User: The target is a bacterial type II toxin-antitoxin system toxin of the PemK/MazF family, and the binder is an antibody Fv. How does the starting design sit on it?

Target sequence: MNKGEVWFVEFPLEEDESKSINRPVIVLDENILGVLSVKITKHKARKEDPYDIPIIYWEEASLRLASTARVSKVTLLTKDSFIFKIGNLHPDDLSRIEDMYRKFLKDNGAI

Starting design: VH: EVKLVESGGDLVKPGGSLKLSCAASGFNVEDYGMSWVRQTPDKRLEWVATIYQSEGYIYYPDSVKGRFTISRDNAKNTLYLQIDSLKSEDTAIYFCARNDYPYAMEYWGQGTSVTVSS VL: DIVMTQSPATLSVTPGDRVSLSCRASQTIDDQLHWYQQKSHESPRLLIKFADELVSGIPSRFSGSGSGSDFTLSINSVEPEDVGVYYCQNVARVVTTFGGGTKLEIK

This is the structural model for those sequences.
């Protein structure tokens, strides 16, 4: 997996991580521990969550409708969770999401 | 115009083998997830195979795993289903369908009939 | 596997009636559910994606609702052409499963 790729994956449920629902994600990084991934949803960016980023060029990423990256839902996934590649994120959208991910890490004391 | 045409359905004996084909036009099979869905005589729908656009992403339900093999020939723009060790419960109309991610099957063929009978 | 349970098995109605068809999943599937219509001697036809998204070209009398494990397909004024079998499909996992269907008939 490469940064900026959009994949369909088995994404763990917040309430029970032994269960999953298939969802699109954005790949931010792949390392020895797994694949760092940001959840995509069809729901609009929530005003109360400052880490929700609208995906502007969703058609170019081969998403089927307007979508939101939920940077607060970043998750480290195993390769076995990855089902198939949907497409590639537009560079401008990737840039905005990476900037928000850095902000998320700073706000939560990880950097 | 997207079109899918299945063929290769037949009357076969238990333990036999059959290869179904699905000729596609209006799109390239390598660009989409493709599935086989069967409809049994009681009208129930059962998904039996999917091949996604990336090599090595093939999925089956446990009921057919080991007996069914989905494949495609991109040059012929054709999807296949190899069915081995046929059982009476495999009697069905077999449809191919194009997945609009993640399984929204907007385009279906008309089906090919498989009957497994002694 | 996620089991999809549809009820009723058969629904007999008069044209113009408002009807609701039920589909229940054996676990939460969020909105990961599609609805299909199959008329006699035809292939299934996709009606609704993701519980409530009407497919382009499908009449507006069809609508979907629900999230989690309980889902409803509604027809607000049944037409004679709506006769057929309606299937729900779970797409929350790689193993996709269909409900047993609800047959819609005209009295």
């Amino acid at each position: 997996m490469n940064k900026g790729e959009v994949w369909f994956v088995e994404f763990p449920l917040e309430e029970d991580e032994s269960k999953s629902i298939n969802r699109p994600v954005i790949v931010l990084d792949e390392n020895i521990l797994g694949v760092l991934s940001v959840k995509i949803t069809k729901h609009k960016a929530r005003k109360e969550d400052p880490y929700d980023i609208p995906i502007i060029y969703w058609e170019e990423a081969s998403l089927r409708l307007a979508s939101t990256a939920r940077v607060s839902k970043v998750t480290l996934l195993t390769k076995d969770s990855f089902i198939f590649k949907i497409g590639n994120l537009h560079p401008d959208d990737l840039s905005r999401i990476e900037d928000m991910y850095r902000k998320f890490l700073k706000d939560n004391g990880a950097i | 115009e997207v079109k899918l045409v299945e063929s290769g359905g037949d009357l076969v004996k238990p333990g036999g083998s059959l290869k179904l084909s699905c000729a596609a036009s209006g799109f390239n099979v390598e660009d989409y997830g493709m599935s086989w869905v069967r409809q049994t005589p009681d009208k129930r729908l059962e998904w039996v195979a999917t091949i996604y656009q990336s090599e090595g992403y093939i999925y089956y339900p446990d009921s057919v795993k080991g007996r069914f093999t989905i494949s495609r020939d991109n040059a012929k723009n054709t999807l296949y289903l190899q069915i081995d060790s046929l059982k009476s419960e495999d009697t069905a109309i077999y449809f191919c369908a194009r997945n609009d991610y993640p399984y929204a099957m907007e385009y279906w063929g008309q089906g090919t009939s498989v009957t497994v009978s002694s | 596997d996620i089991v999809m349970t549809q009820s009723p098995a058969t629904l007999s109605v008069t044209p113009g009636d408002r009807v609701s068809l039920s589909c229940r999943a054996s676990q939460t599937i969020d909105d990961q559910l599609h609805w299909y219509q199959q008329k006699s001697h035809e292939s299934p036809r996709l009606l609704i994606k993701f519980a409530d998204e009407l497919v382009s070209g499908i009449p507006s009398r069809f609508s979907g609702s629900g999230s989690g494990s309980d889902f409803t397909l509604s027809i607000n004024s049944v037409e004679p052409e709506d006769v057929g079998v309606y299937y729900c499909q779970n797409v929350a996992r790689v193993v996709t499963t269909f409900g047993g269907g609800t047959k819609l008939e005209i009295k």

Advisor: It has no reliable placement, so no contacts can be assigned. The structures and binding outcomes discussed here are all computed, with none measured. Residues are numbered sequentially along each chain, not by an antibody scheme, and binder residues are called heavy or light.

User: What does light Ala92Met do?

Advisor: Ala92, in CDR-L3, has no known partner. The longer side chain is predicted to diminish binding, and the Fv remains unplaced, so contacts offer no explanation. The starting design stays the current lead.

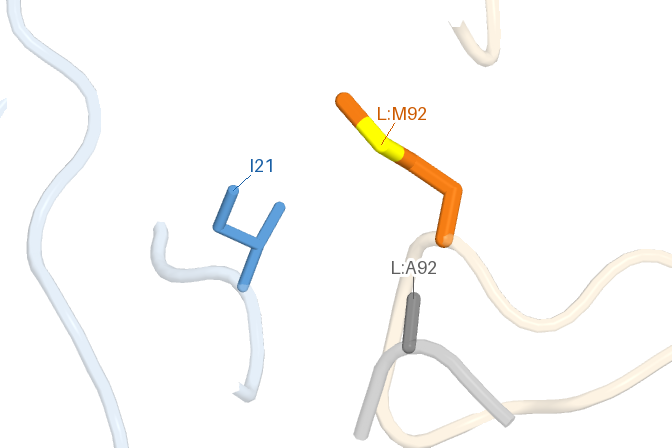
Light Ala92Met near target Ile21, with the old side chain gray, the new one orange and target residues blue. Here and below, any dashes link polar atoms that lie close in one sampled model; some don't hold up in repeat predictions, and the text doesn't count them.

User: And light Asp30Tyr + Glu53Trp + Arg93Asn?

Advisor: These remove a charge from each light-chain CDR, at positions without assigned contacts. The design is a poorer predicted binder and still finds no dependable pose.

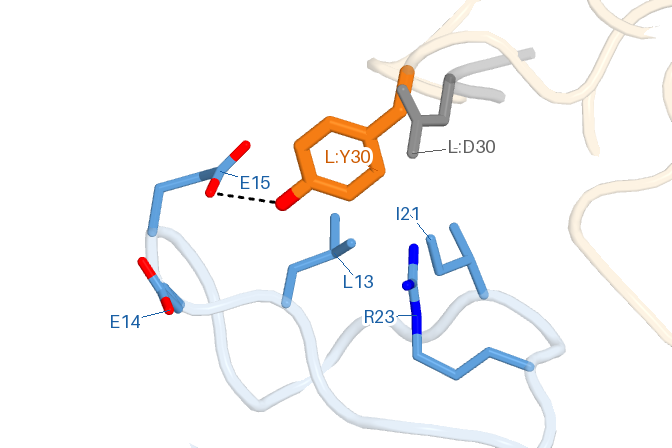
Light Asp30Tyr with target Leu13, Glu14, Glu15, Ile21 and Arg23.

User: What about heavy Tyr57His + light Phe50Leu + light Asp52Phe?

Advisor: The old residues lie in CDR-H2 and CDR-L2, their partners unknown. The calculation disfavors this reshuffling of aromatic rings, and no clear interface emerges to show why.

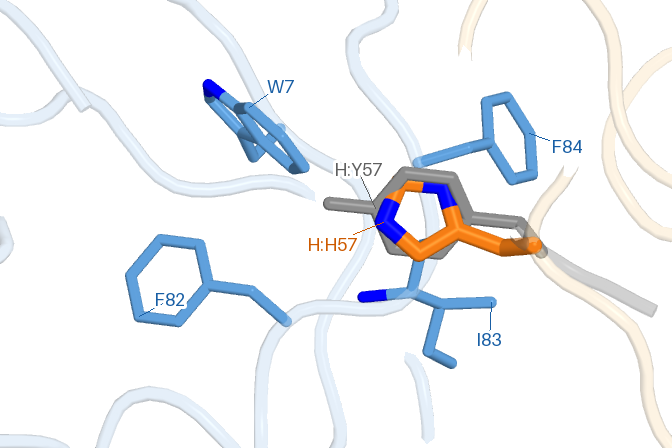
Heavy Tyr57His with target Trp7, Phe82, Ile83 and Phe84.

User: How does heavy Tyr59His + heavy Tyr101Ser + light Gln27Arg + light Arg93Lys fare?

Advisor: These span CDR-H2, H3, L1 and L3, again without defined contacts. Shrinking the tyrosines while adding positive charge is predicted to be damaging, and the placement stays uncertain.

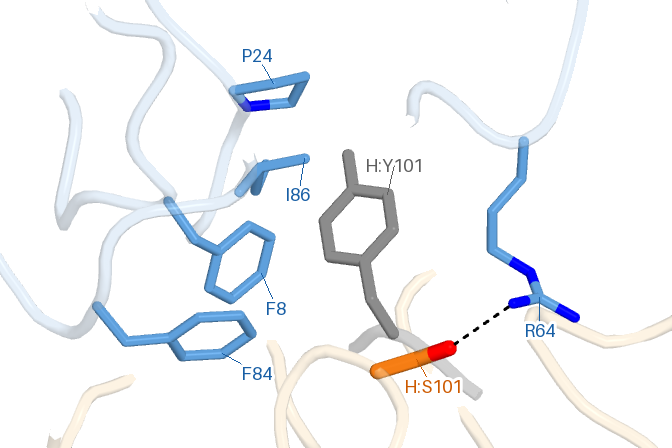
Heavy Tyr101Ser with target Phe8, Pro24, Arg64, Phe84 and Ile86.

User: Take heavy Tyr57Ile + heavy Pro102Ile + light Phe50Tyr.

Advisor: What these CDR-H2, H3 and L2 residues touch is unresolved. The combination is predicted to diminish binding, and it yields no trustworthy pose to interpret.

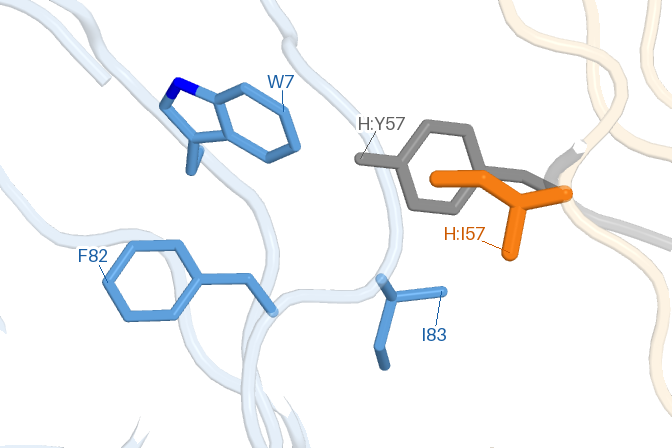
Heavy Tyr57Ile with target Trp7, Phe82 and Ile83.

User: What happens with heavy Tyr52Ile + heavy Tyr59Arg + light Glu53Met + light Arg93Asp?

Advisor: The CDR-H2 tyrosines and the charged light residues have no established partners. This design is disfavored by the calculation and does not settle on the target, so the starting design remains the current lead.

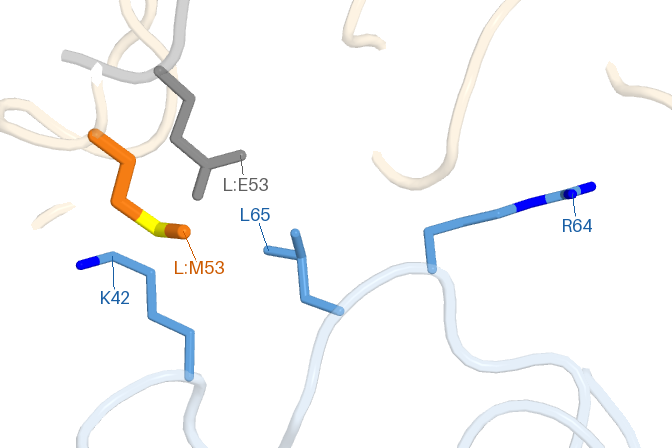
Light Glu53Met with target Lys42, Arg64 and Leu65.

User: And heavy Ser54Glu?

Advisor: Ser54, in CDR-H2, has no assigned contact. The mutation is predicted to boost binding, and this design becomes the current lead. The Fv now takes a definite pose, with Glu54 grazing target Lys85. Attraction between opposite charges may help orient it, though so faint a contact hardly explains the whole change.

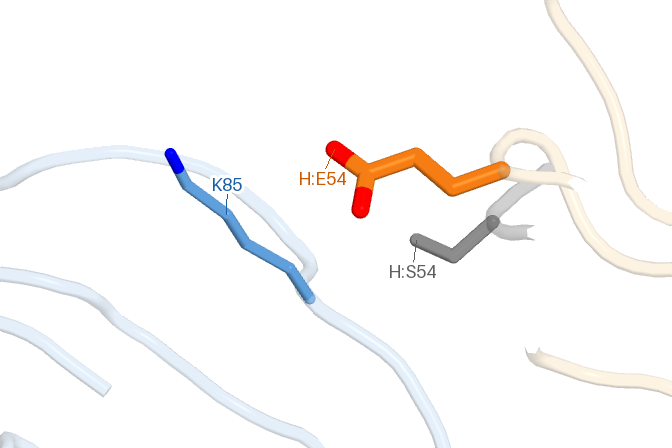
Heavy Ser54Glu with target Lys85.

User: What about heavy Tyr57Val + heavy Tyr59Ile + light Gln27Tyr + light Glu53Gln?

Advisor: Heavy Tyr57 rests against target Trp7 and Phe84, and heavy Tyr59 lies on target Ile83 and hydrogen-bonds to its backbone. Light Gln27 touches target Lys19 and bonds to the Ser20 backbone, while light Glu53 forms salt bridges with target Lys42 and Arg64.

The design is a far poorer predicted binder, and the pose dissolves. Valine and isoleucine lack tyrosine's ring and hydroxyl, and glutamine lacks glutamate's charge. Any of these losses, or the bulk at light 27, could be responsible.

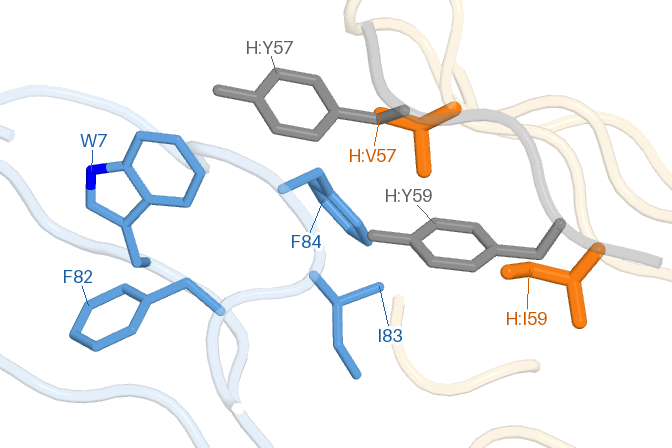
Heavy Tyr57Val + Tyr59Ile with target Trp7, Phe82, Ile83 and Phe84.

User: What does heavy Pro102Gly do?

Advisor: Pro102, in CDR-H3, leans on target Phe8. Glycine is strongly disfavored by the calculation, and the Fv loses its placement. In this setting, proline's nonpolar ring or its stiffening of the loop probably matters.

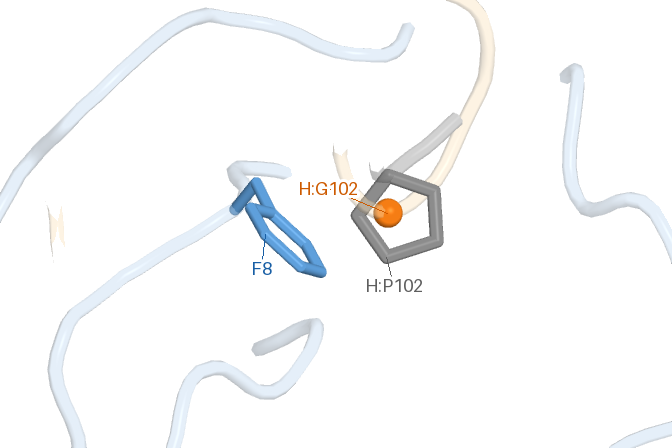
Heavy Pro102Gly with target Phe8.

User: How about heavy Tyr103Gln + heavy Glu106Asp + light Ile29Leu + light Asp30Glu?

Advisor: Neither heavy residue, both in CDR-H3, holds a consistent contact. In CDR-L1, Ile29 brushes target Ile21, and Asp30 lies against Ile21 and forms a salt bridge with target Arg23.

The set is predicted to be advantageous and becomes the current lead. Leu29 and Glu30 keep those contacts, and the new heavy residues stay unengaged. Elsewhere, heavy Glu54 settles against target Lys85, and light Gln32 meets target Asn22 and hydrogen-bonds to its backbone. The loops may be seating more closely, but no single mutation can be credited.

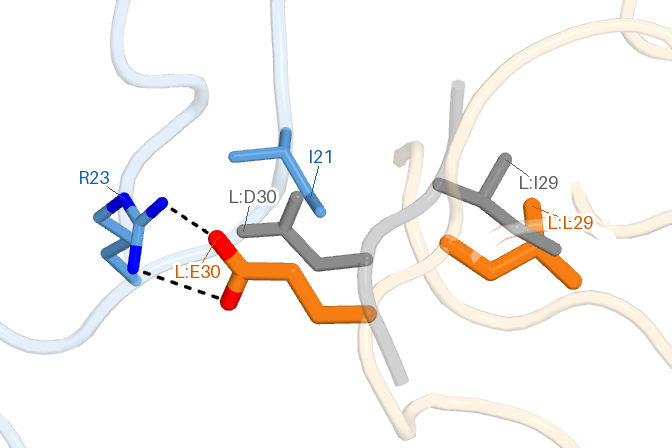
Light Asp30Glu + Ile29Leu with target Ile21 and Arg23.

User: And heavy Pro102Gly + heavy Ala104Val + light Thr96Pro?

Advisor: Heavy Pro102 still sits against target Phe8, while heavy Ala104 and light Thr96, in CDR-L3, have no lasting contacts. This design is a better predicted binder and takes over as the current lead.

Gly102 just reaches target Phe84, and heavy Gln103 now lies against Phe8. Val104 and Pro96 make no regular contact. Heavy Tyr101 leaves target Phe8 and Phe84, and heavy Glu54 no longer rests on Lys85. Since glycine alone was damaging in the earlier lead, its effect seems to depend on its neighbors, which may now let CDR-H3 rearrange and cover Phe8 another way.

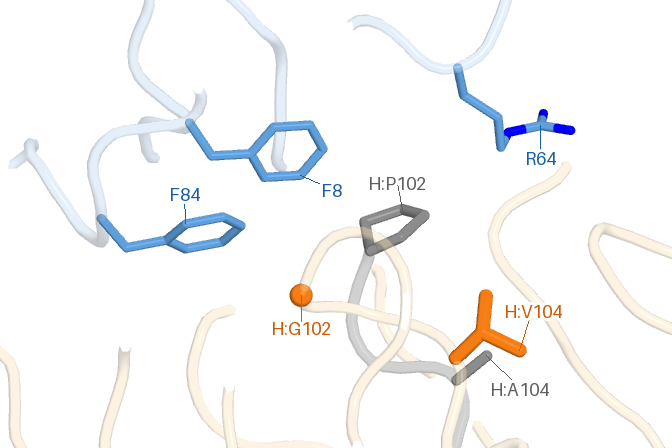
Heavy Pro102Gly + Ala104Val with target Phe8, Arg64 and Phe84.

User: What comes of heavy Tyr52Ser?

Advisor: Tyr52, in CDR-H2, covers target Ile83 and Phe84. Serine is predicted to diminish binding sharply, and no reliable pose survives. It is probably too small and polar to cover this hydrophobic stretch of strand.

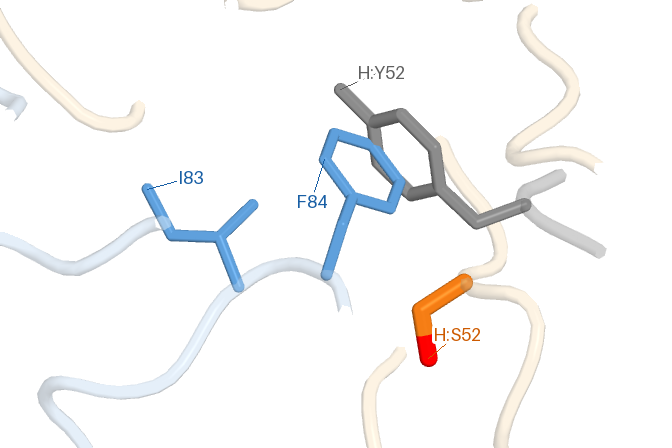
Heavy Tyr52Ser with target Ile83 and Phe84.

User: Consider light Glu30Ser + Asp31Ala + Phe50Asp + Val91Thr.

Advisor: Glu30 touches target Ile21 and pairs with Arg23, and Asp31 pairs with target Lys42. Phe50 lies along target Arg64, and the Val91 backbone bonds to target Asn22.

The calculation heavily disfavors this design, which loses its placement. Removing the acids that face a basic surface is a plausible cause, as is losing the ring beside Arg64, but the effects cannot be separated.

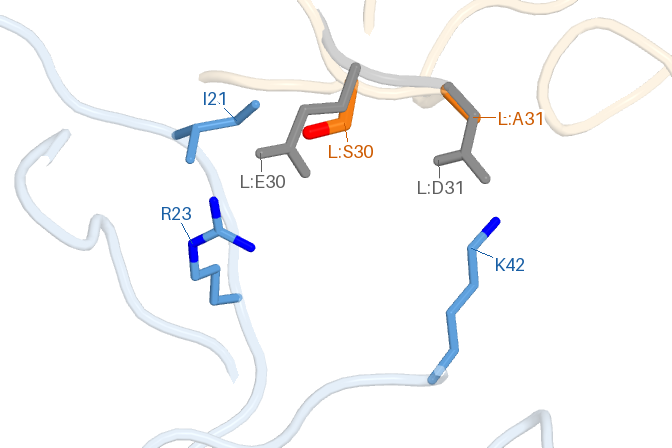
Light Glu30Ser + Asp31Ala, overlaid on the earlier design's pose, with target Ile21, Arg23 and Lys42.

User: What about heavy Tyr52Val + light Leu29Phe + light Asp31Arg?

Advisor: Heavy Tyr52 covers target Ile83 and Phe84, light Leu29 skims target Ile21, and light Asp31 forms a salt bridge with target Lys42. The mutations are predicted to be very damaging, leaving no dependable pose. Arginine would put a positive charge opposite Lys42, and valine offers less surface than tyrosine, though neither is tested alone.

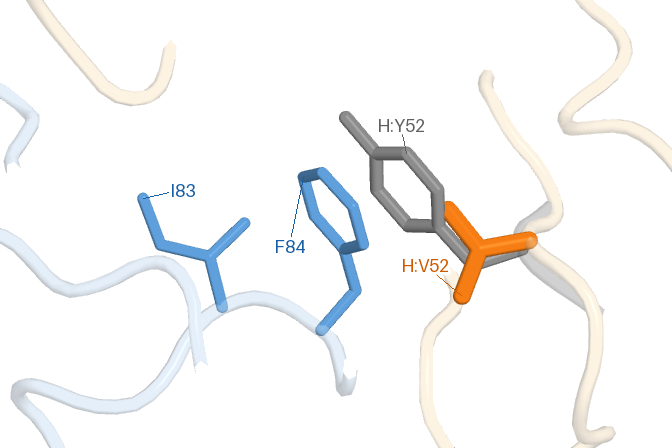
Heavy Tyr52Val, overlaid on the earlier design's pose, with target Ile83 and Phe84.

User: And light Arg93Asp?

Advisor: Arg93 forms a salt bridge with target Glu10, lies against and hydrogen-bonds to Ser20, and bonds through its own backbone to Asn22. Aspartate makes a much poorer predicted binder.

Of those contacts, only the backbone bond remains. Light Val94 also loses its bond to target Glu10, heavy Tyr59 its bond to the Phe82 backbone, and heavy Gln103 its contact with Phe8. A short acid cannot replace arginine's reach and probably repels Glu10, unsettling both chains.

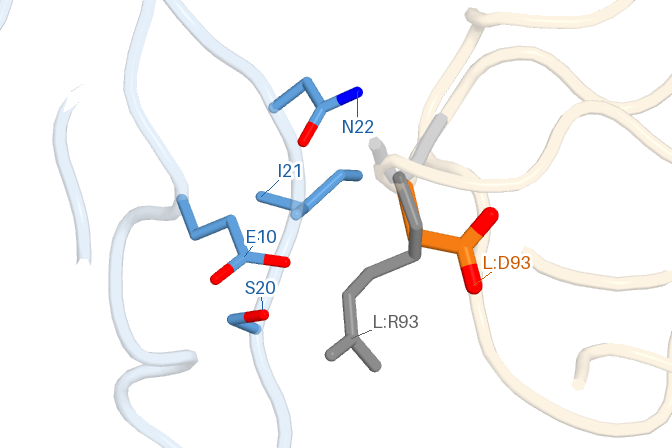
Light Arg93Asp with target Glu10, Ser20, Ile21 and Asn22.

User: How does heavy Gly102Pro + heavy Val104Ala + light Gln32Tyr do?

Advisor: Heavy Gly102 lightly touches target Phe84, heavy Val104 has no regular partner, and light Gln32 bonds to the backbone of target Asn22. The set is predicted to diminish binding greatly, and the pose is lost. The heavy mutations restore residues found in earlier well-placed leads, which casts suspicion on the bulky Tyr32. They might, however, be incompatible with light Pro96.

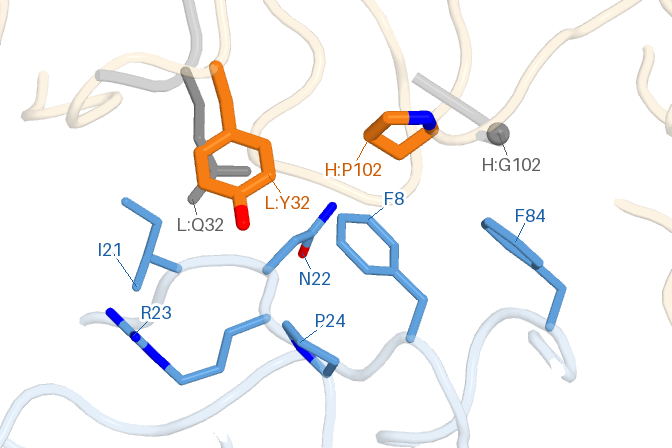
Light Gln32Tyr + heavy Gly102Pro with target Phe8, Ile21, Asn22, Arg23, Pro24 and Phe84.

User: What does heavy Asn28Thr do?

Advisor: Asn28, in CDR-H1, makes no sustained contact. The mutation is predicted to be tolerated, with essentially no change, and the current lead stands. Threonine finds no partner either, as expected for a position off the interface.

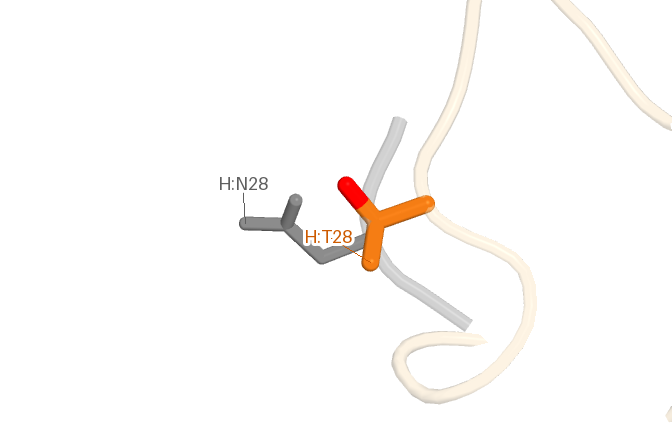
Heavy Asn28Thr, with no target residue near enough to draw.

User: And light Gln27Lys?

Advisor: Gln27, in CDR-L1, hydrogen-bonds to the backbone of target Ser20. Lysine is strongly disfavored by the calculation, and the Fv has no clear placement. The amide's bond probably matters, since designs with arginine or tyrosine here also fare poorly, albeit alongside other mutations. Nearby target Lys19 may also repel a positive charge.

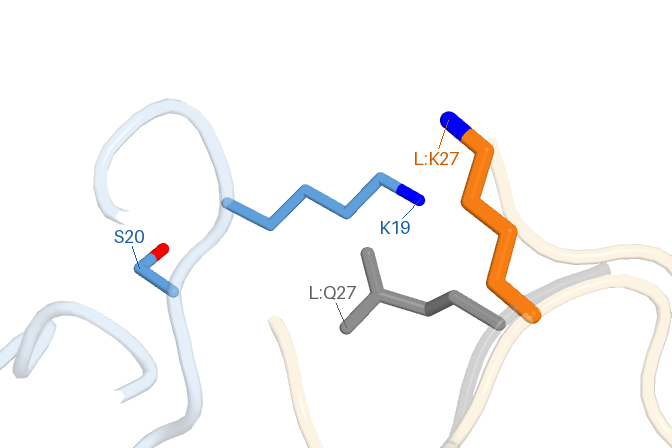
Light Gln27Lys with target Lys19 and Ser20.

User: Which design is best overall?

Advisor: It is the current lead, carrying heavy Ser54Glu + Pro102Gly + Tyr103Gln + Ala104Val + Glu106Asp and light Ile29Leu + Asp30Glu + Thr96Pro. It is a far better predicted binder than the starting design, though its interface is modelled with only moderate confidence.

Final design: VH: EVKLVESGGDLVKPGGSLKLSCAASGFNVEDYGMSWVRQTPDKRLEWVATIYQEEGYIYYPDSVKGRFTISRDNAKNTLYLQIDSLKSEDTAIYFCARNDYGQVMDYWGQGTSVTVSS VL: DIVMTQSPATLSVTPGDRVSLSCRASQTLEDQLHWYQQKSHESPRLLIKFADELVSGIPSRFSGSGSGSDFTLSINSVEPEDVGVYYCQNVARVVPTFGGGTKLEIK

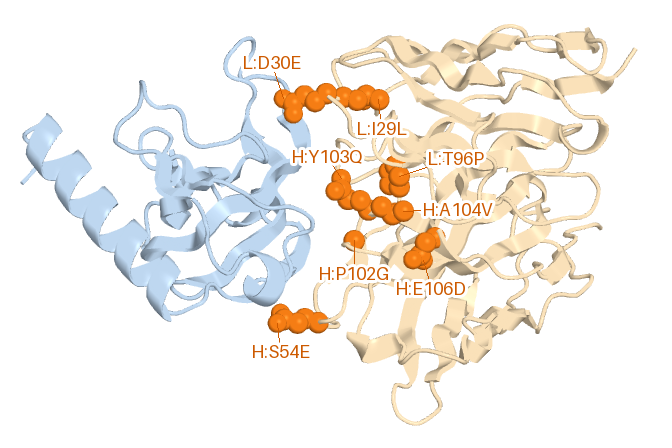
The whole final complex, with the target pale blue, the binder pale orange and side chains that differ from the start as orange spheres.

User: What does this target want from a binder?

Advisor: The predictions favor aromatic cover for its hydrophobic strand residues: heavy Tyr52 on target Ile83 and Phe84, heavy Tyr57 on Trp7, and heavy Tyr59 on Ile83, also bonding to the Phe82 and Ile83 backbone. Heavy Gln103 covers target Phe8.

They also favor matched charges. Light Arg93 pairs with target Glu10, while the acids at light 30, 31 and 53 meet target Arg23, Lys42 and Arg64, respectively. Light Phe50 and heavy Tyr101 also lie against Arg64. An acid at heavy 54 helps a pose emerge, though its contact with target Lys85 is not prominent in the final model.

Along the target strand from Ser20 to Asn22, they favor hydrogen bonding, through the amides of light Gln27 and Gln32 and the backbone of light 91 to 93.

The clearest things to avoid, each tested alone, are serine at heavy 52, aspartate at light 93 and lysine at light 27. Grouped mutations also argue against stripping the light-chain acids or the other CDR-H2 tyrosines. Glycine at heavy 102 is favored only together with its accompanying mutations.